Q: What is the target, and where does the binder sit on it?

A: The target is dCTP deaminase, the enzyme that converts dCTP to dUTP. The site is a largely hydrophobic patch of strands and loops, with charged residues at its edges. The structures and binding effects here are all predictions, and none of these binders has been made or tested.

Q: These are the starting sequences.

Target: MGLKSDKWIREQSIENQMIEPFCEENIGKGVVSYGLSSYGYDIRVGCEFKIFTNIGGTVVDPKNFDEKNVVDFIGDICIVPPNSFALARTVEYFKMPHDVLAICLGKSTYARCGIIVNVTPFEPGFNGHITIEISNTTPLPAKIYANEGIAQVLFLQGDEPCETSYADKKGKYQDQEGITLPRILK

Minibinder, 70 residues: DELEKEAKEVIKEIKDEYPDAELEAQIAKGKDGKYYAYVVAANKPGQWVYLSDLEEDKKKFIKLLKKFLN

Predicted structure:
């Protein structure tokens, strides 16, 4: 109950594959840190990015998302243009317990550079890679390092089981493997 | 991808010729199937450039990069 510690996170990841791959140590020399911490887990960003541009698209419409709004980049370092936005996904695949909600928040290393990672929840029962939403708020190009830390995940166990899980609701992003563009349920 | 490889080679050649410019480039693919490069250099605003001209005229791409650096 409450905020879960490294002991609980380790047990869930080893026994139930809650986080896969799971890095039991916190790795920080020469990289933006990732792995297990005292009361959370530092996740890594993958090497695939969708960078928003004005080259092909004209407007961002959440109800009619135009794929021409983005270009695809794969590489070890993604440059996000000034005042621009990119989507990525975690290296880690998550299998969320049915009574645990997680909160993802950007690491301070990037935040102090003016690079903002959206705060997003992982619903109980969610399975999948997490979409990482990255905003470069600066007038300068920003570097994002693939396979290194990008965000910290906090795990909150509810006082009682929910009546309807993410899987029960057939959530829009369940079982996602890659970067999923915005969806509207029919 | 042969176009992406050729573009990287040109970018490296220009970086070697103009090391003080601190040229960086990032190649990405649009949904239109075309390749683009986001180029940045010291004291220059970054910009997107098309790579389609590289396939037909490498000299145009080199000239574009040199113009960007000036």
């Amino acid at each position: 109950m409450g905020l879960k510690s490294d002991k609980w996170i380790r047990e869930q990841s080893i026994e139930n594959q809650m986080i896969e791959p799971f890095c039991e140590e916190n790795i920080g020399k020469g990289v933006v840190s990732y792995g297990l911490s005292s009361y959370g887990y530092d996740i890594r960003v993958g090497c695939e990015f969708k960078i928003f541009t004005n080259i092909g698209g004209t407007v961002v419409d959440p109800k009619n998302f135009d794929e021409k709004n983005v270009v695809d980049f794969i590489g070890d370092i993604c440059i996000v243009p000034p005042n621009s936005f990119a989507l990525a996904r975690t290296v880690e695949y998550f299998k969320m317990p049915h009574d645990v909600l997680a909160i993802c928040l950007g690491k301070s290393t990037y935040a102090r550079c003016g690079i903002i990672v959206n705060v997003t929840p992982f619903e109980p029962g969610f399975n999948g890679h997490i979409t990482i939403e990255i905003s470069n708020t600066t007038p300068l190009p920003a570097k994002i390092y693939a396979n290194e830390g990008i965000a910290q995940v906090l795990f909150l166990q509810g006082d009682e089981p929910c009546e309807t899980s993410y899987a029960d609701k057939k959530g829009k992003y369940q079982d996602q493997e890659g970067i999923t563009l915005p969806r509207i349920l029919k | 991808d042969e176009l992406e490889k050729e573009a990287k080679e040109v970018i490296k050649e220009i970086k070697d010729e103009y090391p003080d410019a601190e040229l960086e480039a990032q190649i990405a693919k649009g949904k239109d199937g075309k390749y683009y490069a986001y180029v940045v250099a010291a004291n220059k605003p970054g910009q997107w450039v098309y790579l389609s001209d590289l396939e037909e005229d490498k000299k145009k791409f080199i000239k574009l990069l040199k113009k960007f650096l000036n």

How do they meet?

A: The binder's first strand runs along the target, with Gln26 against target Phe73, Cys78 and Ile79, Ala28 against Val71 and Phe73, and the Lys29 backbone hydrogen-bonded to that of Asp72. Lys31 follows in a loop. Binder Tyr36, Tyr38 and Val40 on the second strand and Trp48 on the third complete the interface. This is the initial working design.

Q: The first step makes the binder replacements G30W, Y36F and Y38A. What happens?

A: Predicted binding is much weaker, and the model cannot place the binder reliably. Gly30 only grazes target Val70 and Val71, so tryptophan may lack room there. Alanine also removes the Tyr38 ring that rests on target Ile79 and Pro81, while phenylalanine drops the hydroxyl from Tyr36, beside target Ile55. The effects cannot be separated.

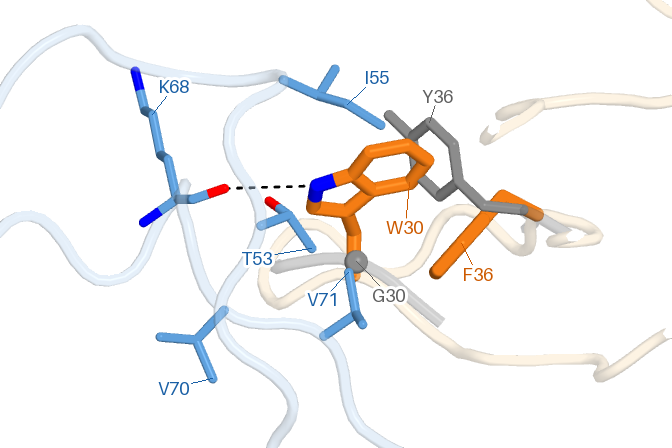
G30W and Y36F near target Ile55, Val70 and Val71, with old side chains gray, new ones orange and target residues blue. Here and below, any dashes link polar atoms that lie close in one sampled model; the text follows the consensus of the predictions, so the two can differ.

Q: What about K31S with Y38A?

A: This variant is far less likely to bind, by the model, and has no dependable placement. Serine gives up Lys31's salt bridge to target Asp72, though it also removes a positive charge near target Lys50. The ring at binder position 38 is missing again, a suspect shared with the previous step.

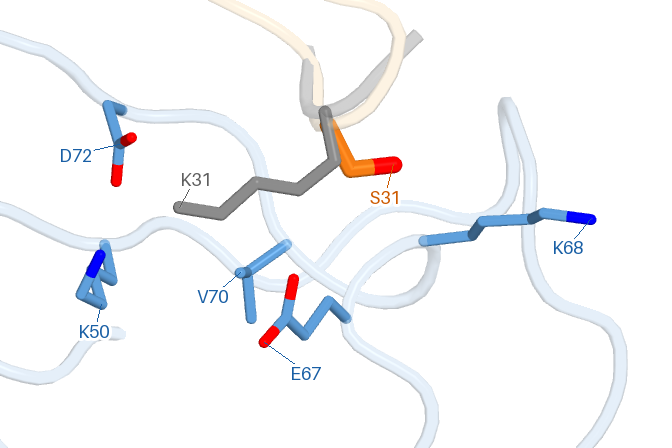
K31S beside target Lys50, Glu67 and Asp72.

Q: How do I27W, A28L and K31R fare?

A: Together they are predicted to be harmful, and the binder's position becomes uncertain. All three add bulk in or just after the first strand, where Ile27 brushes target Phe73 and Ala28 meets Val71 and Phe73. Arginine keeps the charge, so crowding is a plausible cause, though an unconfirmed one.

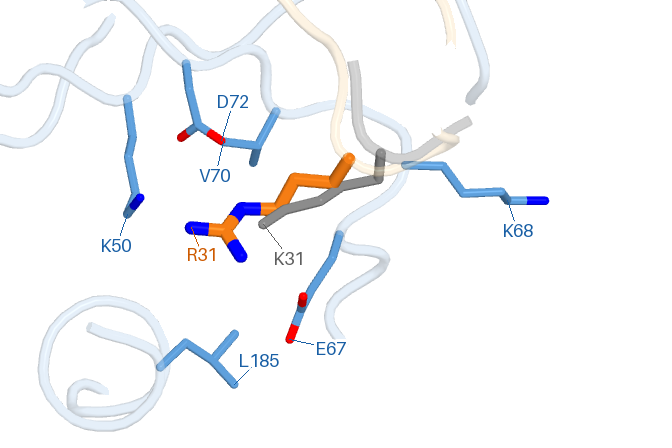
K31R among target Lys50, Glu67, Lys68 and Asp72.

Q: And K29L with K31Y?

A: Predicted binding is about the same, so the working design stays. Leu29 keeps the hydrogen bond to target Asp72, which uses backbone atoms and needs no lysine. Tyr31 trades the Asp72 salt bridge for a hydrogen bond to target Glu67, and lies against Glu67 and Lys68. That salt bridge appears replaceable.

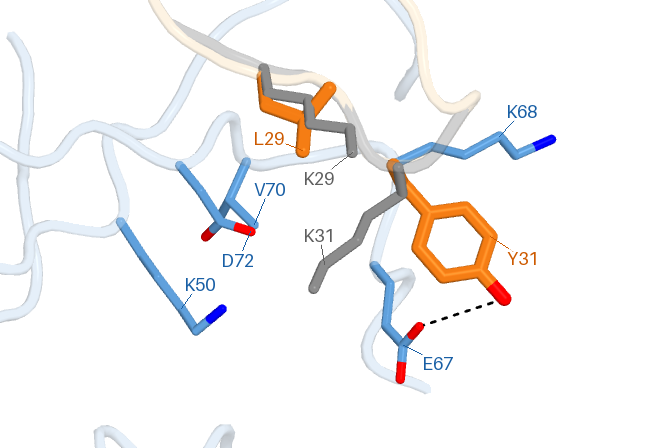
K31Y and K29L near target Glu67, Lys68 and Asp72.

Q: What does Q26M with Y38V do?

A: It makes predicted binding much weaker, leaving no trustworthy arrangement. Methionine cannot form side-chain hydrogen bonds as glutamine can, and Gln26 has a hydrogen bond to the backbone of target Ile79. Valine is hydrophobic but may be too short to cover Ile79 and Pro81 as Tyr38 does. Either could matter.

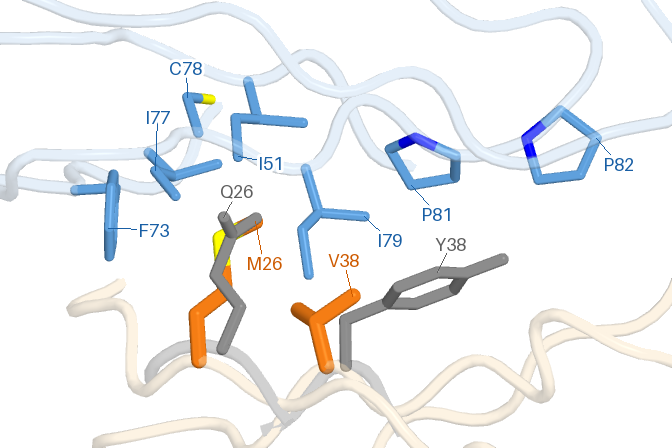
Q26M and Y38V near target Phe73, Cys78, Ile79 and Pro81.

Q: Suppose Q26M comes with W48D?

A: The pair is predicted to be very harmful, and the model finds no convincing fit. Binder Trp48 covers target Thr53, Ile55 and Val71. Aspartate puts a small, charged group by that mostly nonpolar surface, which is probably costly, although the methionine may also contribute.

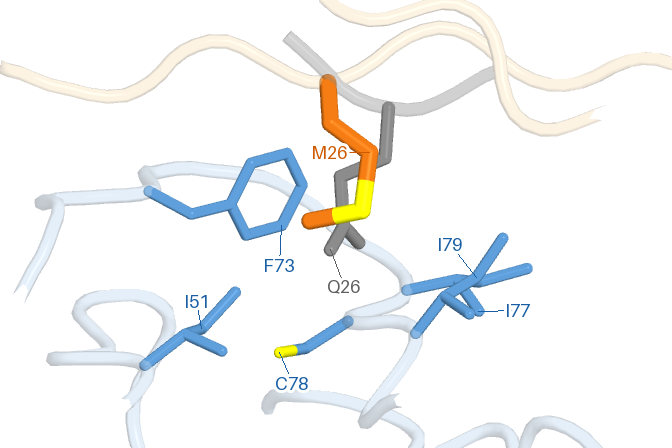
Q26M, laid onto the earlier design's pose, near target Ile51, Phe73 and Ile79.

Q: The next step combines A28M, Y36R and V40M. What is the result?

A: They are predicted to be harmless but bring no clear gain, and are not kept. Met28 adds target Ile51 and Asp72 to alanine's contacts, and Met40 reaches Ile79 as well as Pro141. However, Arg36 touches Val71 instead of Ile55, and Tyr38 exchanges Ile79 for Pro82. Lys31 switches its salt bridge from Asp72 to Glu67. Gains and losses may cancel.

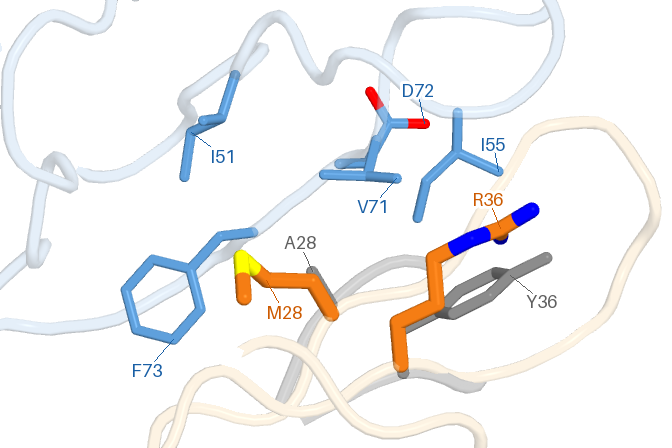
A28M and Y36R near target Ile51, Ile55, Val71 and Phe73.

Q: What follows from A28R, K29F and K31Q?

A: Binding becomes far less likely, by the model, with the complex poorly defined. Arginine brings a charge to where Ala28 meets target Val71 and Phe73, which may suit it less than neutral methionine. Phe29 could in principle keep its backbone bond, while Gln31 cannot form a salt bridge.

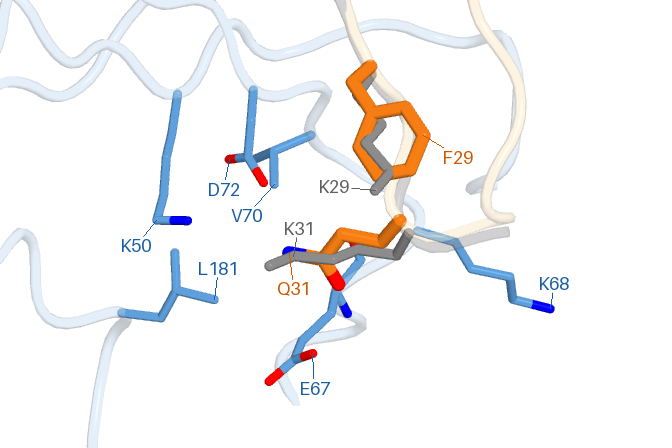
K31Q and K29F, laid onto the earlier design's pose, near target Glu67 and Asp72.

Q: How about Q26K and Y38A?

A: Predicted binding is much weaker, and no reliable complex emerges. Lysine places a charge by target Phe73, Cys78 and Ile79, while alanine strips the ring from Ile79 and Pro81. Both changes seem ill suited to this nonpolar stretch.

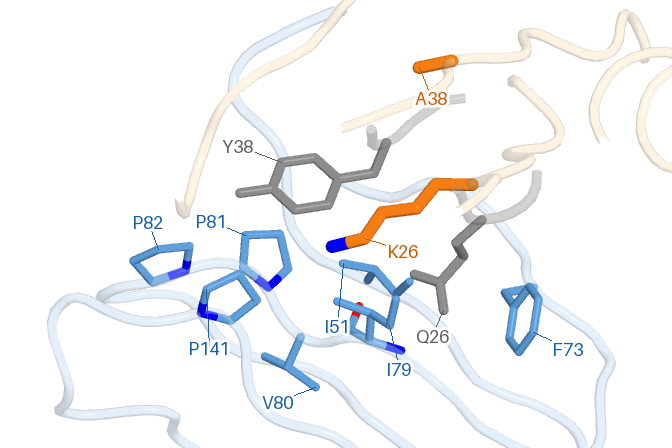
Q26K and Y38A, laid onto the earlier design's pose, near target Phe73, Ile79 and Pro81.

Q: And Q26E with V40I?

A: These replacements are predicted to be very harmful, with the docking left in doubt. Glutamate resembles Gln26 in shape, but is charged and lacks the amide that can donate a hydrogen bond to target Ile79. Isoleucine adds just one carbon beside target Pro141. The charge looks the likelier cause, but it is not isolated.

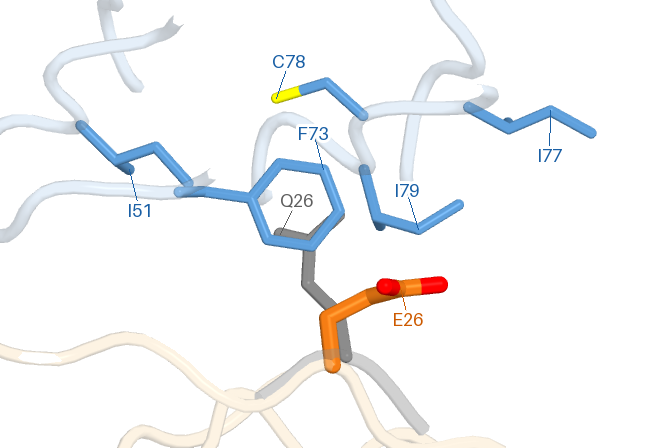
Q26E beside target Phe73, Cys78 and Ile79.

Q: What happens with Q26R and Y38F?

A: The model makes this variant far less likely to bind and cannot settle its position. Phenylalanine retains the ring that meets target Ile79 and Pro81, losing only the hydroxyl. Arginine is another charge at binder position 26, so suspicion falls there, without clearing Phe38.

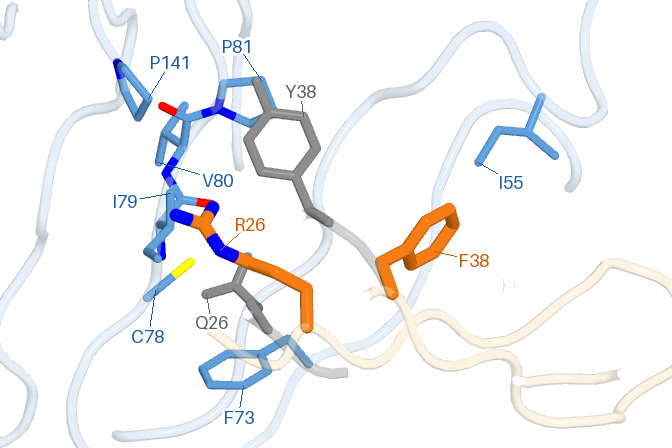
Q26R and Y38F, laid onto the earlier design's pose, near target Phe73, Ile79 and Pro81.

Q: What about Q26M with Y36W?

A: Predicted binding is stronger, and this becomes the working design. Met26 gives up the hydrogen bond but keeps target Phe73, Cys78 and Ile79 and reaches Ile51, as suits a flexible, nonpolar side chain. Trp36 offers a larger ring to target Ile55. Salt bridges also appear from binder Glu24 to target Lys143 and from binder Lys31 to target Glu67. Neither replacement can take sole credit, but Y38V and W48D now look more responsible for the earlier losses with Met26.

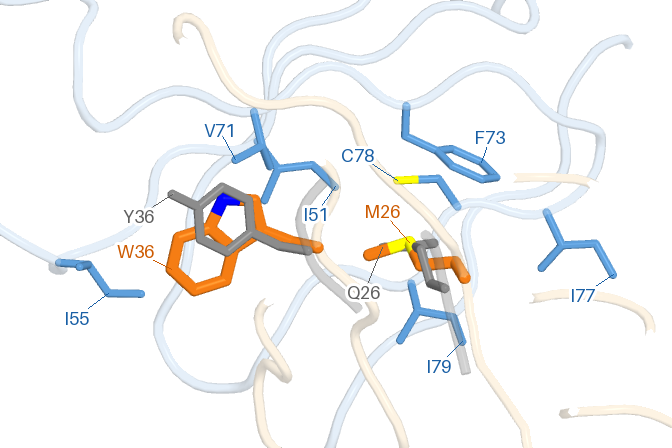
Q26M and Y36W near target Ile51, Ile55, Phe73 and Ile79.

Q: From there, what do E24M, K29A and K31N do?

A: They leave predicted binding much weaker and the binder without a credible placement. Met24 and Asn31 cannot form the salt bridges to target Lys143 and Glu67. Ala29 could still bond to Asp72 through its backbone, though alanine favors strands less. Losing both charge pairs may be the problem.

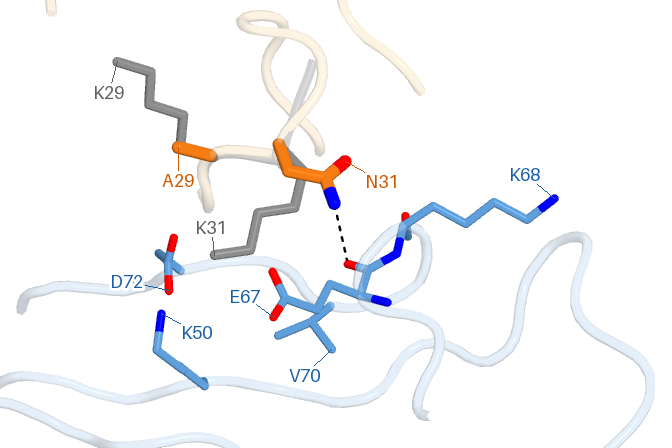
K31N and K29A near target Glu67 and Asp72.

Q: And K12E with K31S?

A: The pair is predicted to be helpful, and both join the working design. Ser31 still touches target Glu67 but has no salt bridge. Position 12, in the binder's first helix, has no lasting target contact before or after. The contacts do not explain the gain. They do suggest the Glu67 bridge is dispensable, and the result points toward Y38A as the trouble in the earlier K31S step.

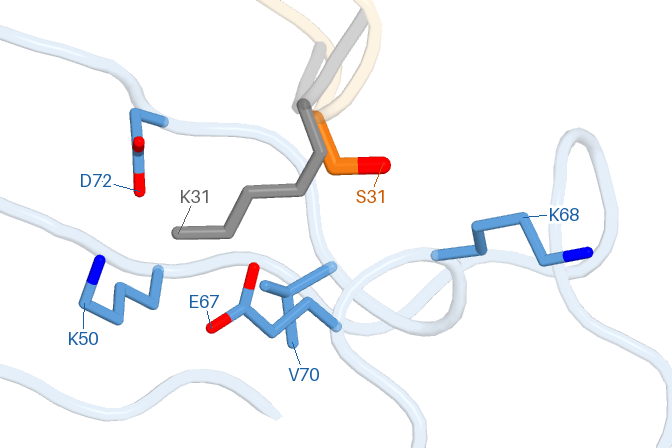
K31S near target Lys50, Glu67 and Lys68.

Q: What comes of M26I and S31K?

A: Predicted binding is weaker, so Met26 and Ser31 stay. Ile26 keeps target Phe73, Cys78 and Ile79 but loses Ile51, probably because it is shorter than methionine. Lys31 restores the Glu67 salt bridge, yet the pair as a whole falls behind.

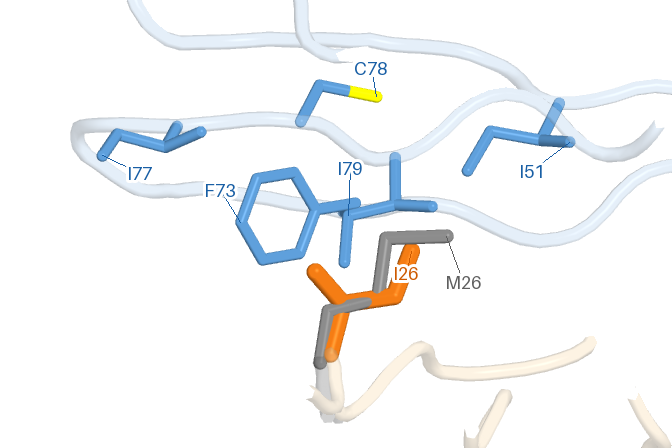
M26I near target Ile51, Phe73, Cys78 and Ile79.

Q: How do E24D, V49I and Y50D fare?

A: The binder is more likely to bind, by the model, and all three are carried forward. Asp24 keeps the salt bridge to target Lys143 with a shorter side chain. Positions 49 and 50, on the binder's third strand, make no persistent target contact in either form. Binder Val40 now reaches target Ile79, hinting at a small adjustment in fit, but the source of the gain is unclear.

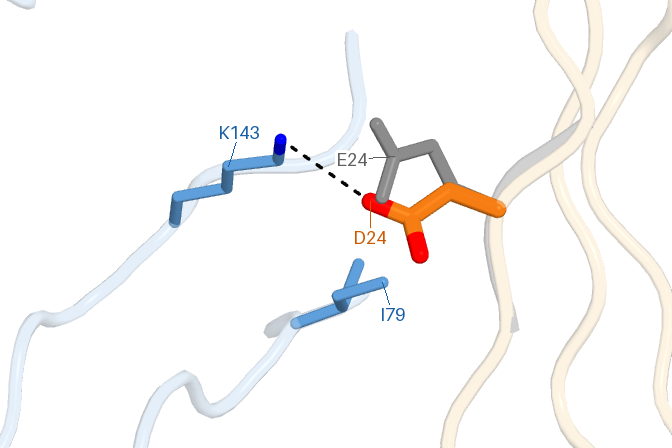
E24D near target Lys143 and Ile79.

Q: Which design is best overall?

A: That one, carrying K12E, E24D, Q26M, K31S, Y36W, V49I and Y50D. Its predicted binding is much stronger than at the start, and its interface is modelled with confidence.

Final binder: DELEKEAKEVIEEIKDEYPDAELDAMIAKGSDGKYWAYVVAANKPGQWIDLSDLEEDKKKFIKLLKKFLN

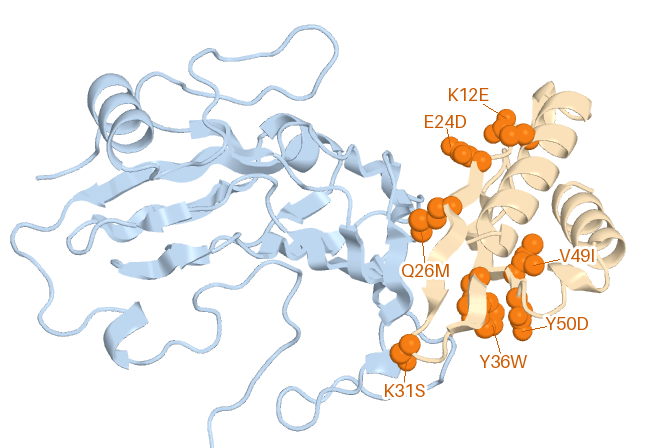
The final complex, with the target pale blue, the binder pale orange and side chains that differ from the start as orange spheres.

Q: What does this target want from a binder?

A: The predictions favor a nonpolar core held by the binder's strands. Position 26 suits a long, uncharged side chain, with methionine reaching target Ile51, Phe73, Cys78 and Ile79. Aromatic rings cover much of the rest: binder Trp36 on Ile55, Tyr38 on Ile79 and Pro81, and Trp48 on Thr53, Ile55 and Val71. Small binder residues suffice at Ala28, against target Val71, and Val40, against Ile79 and Pro141.

Around that core, they favor an acidic residue at 24 facing target Lys143 and a backbone at 29 paired with Asp72. Serine serves at 31, where a salt bridge seems optional.

They disfavor charge at 26, arginine at 28, aspartate at 48 and replacing Tyr38, especially with something small. Each of these came with other replacements, so the warnings remain inferences.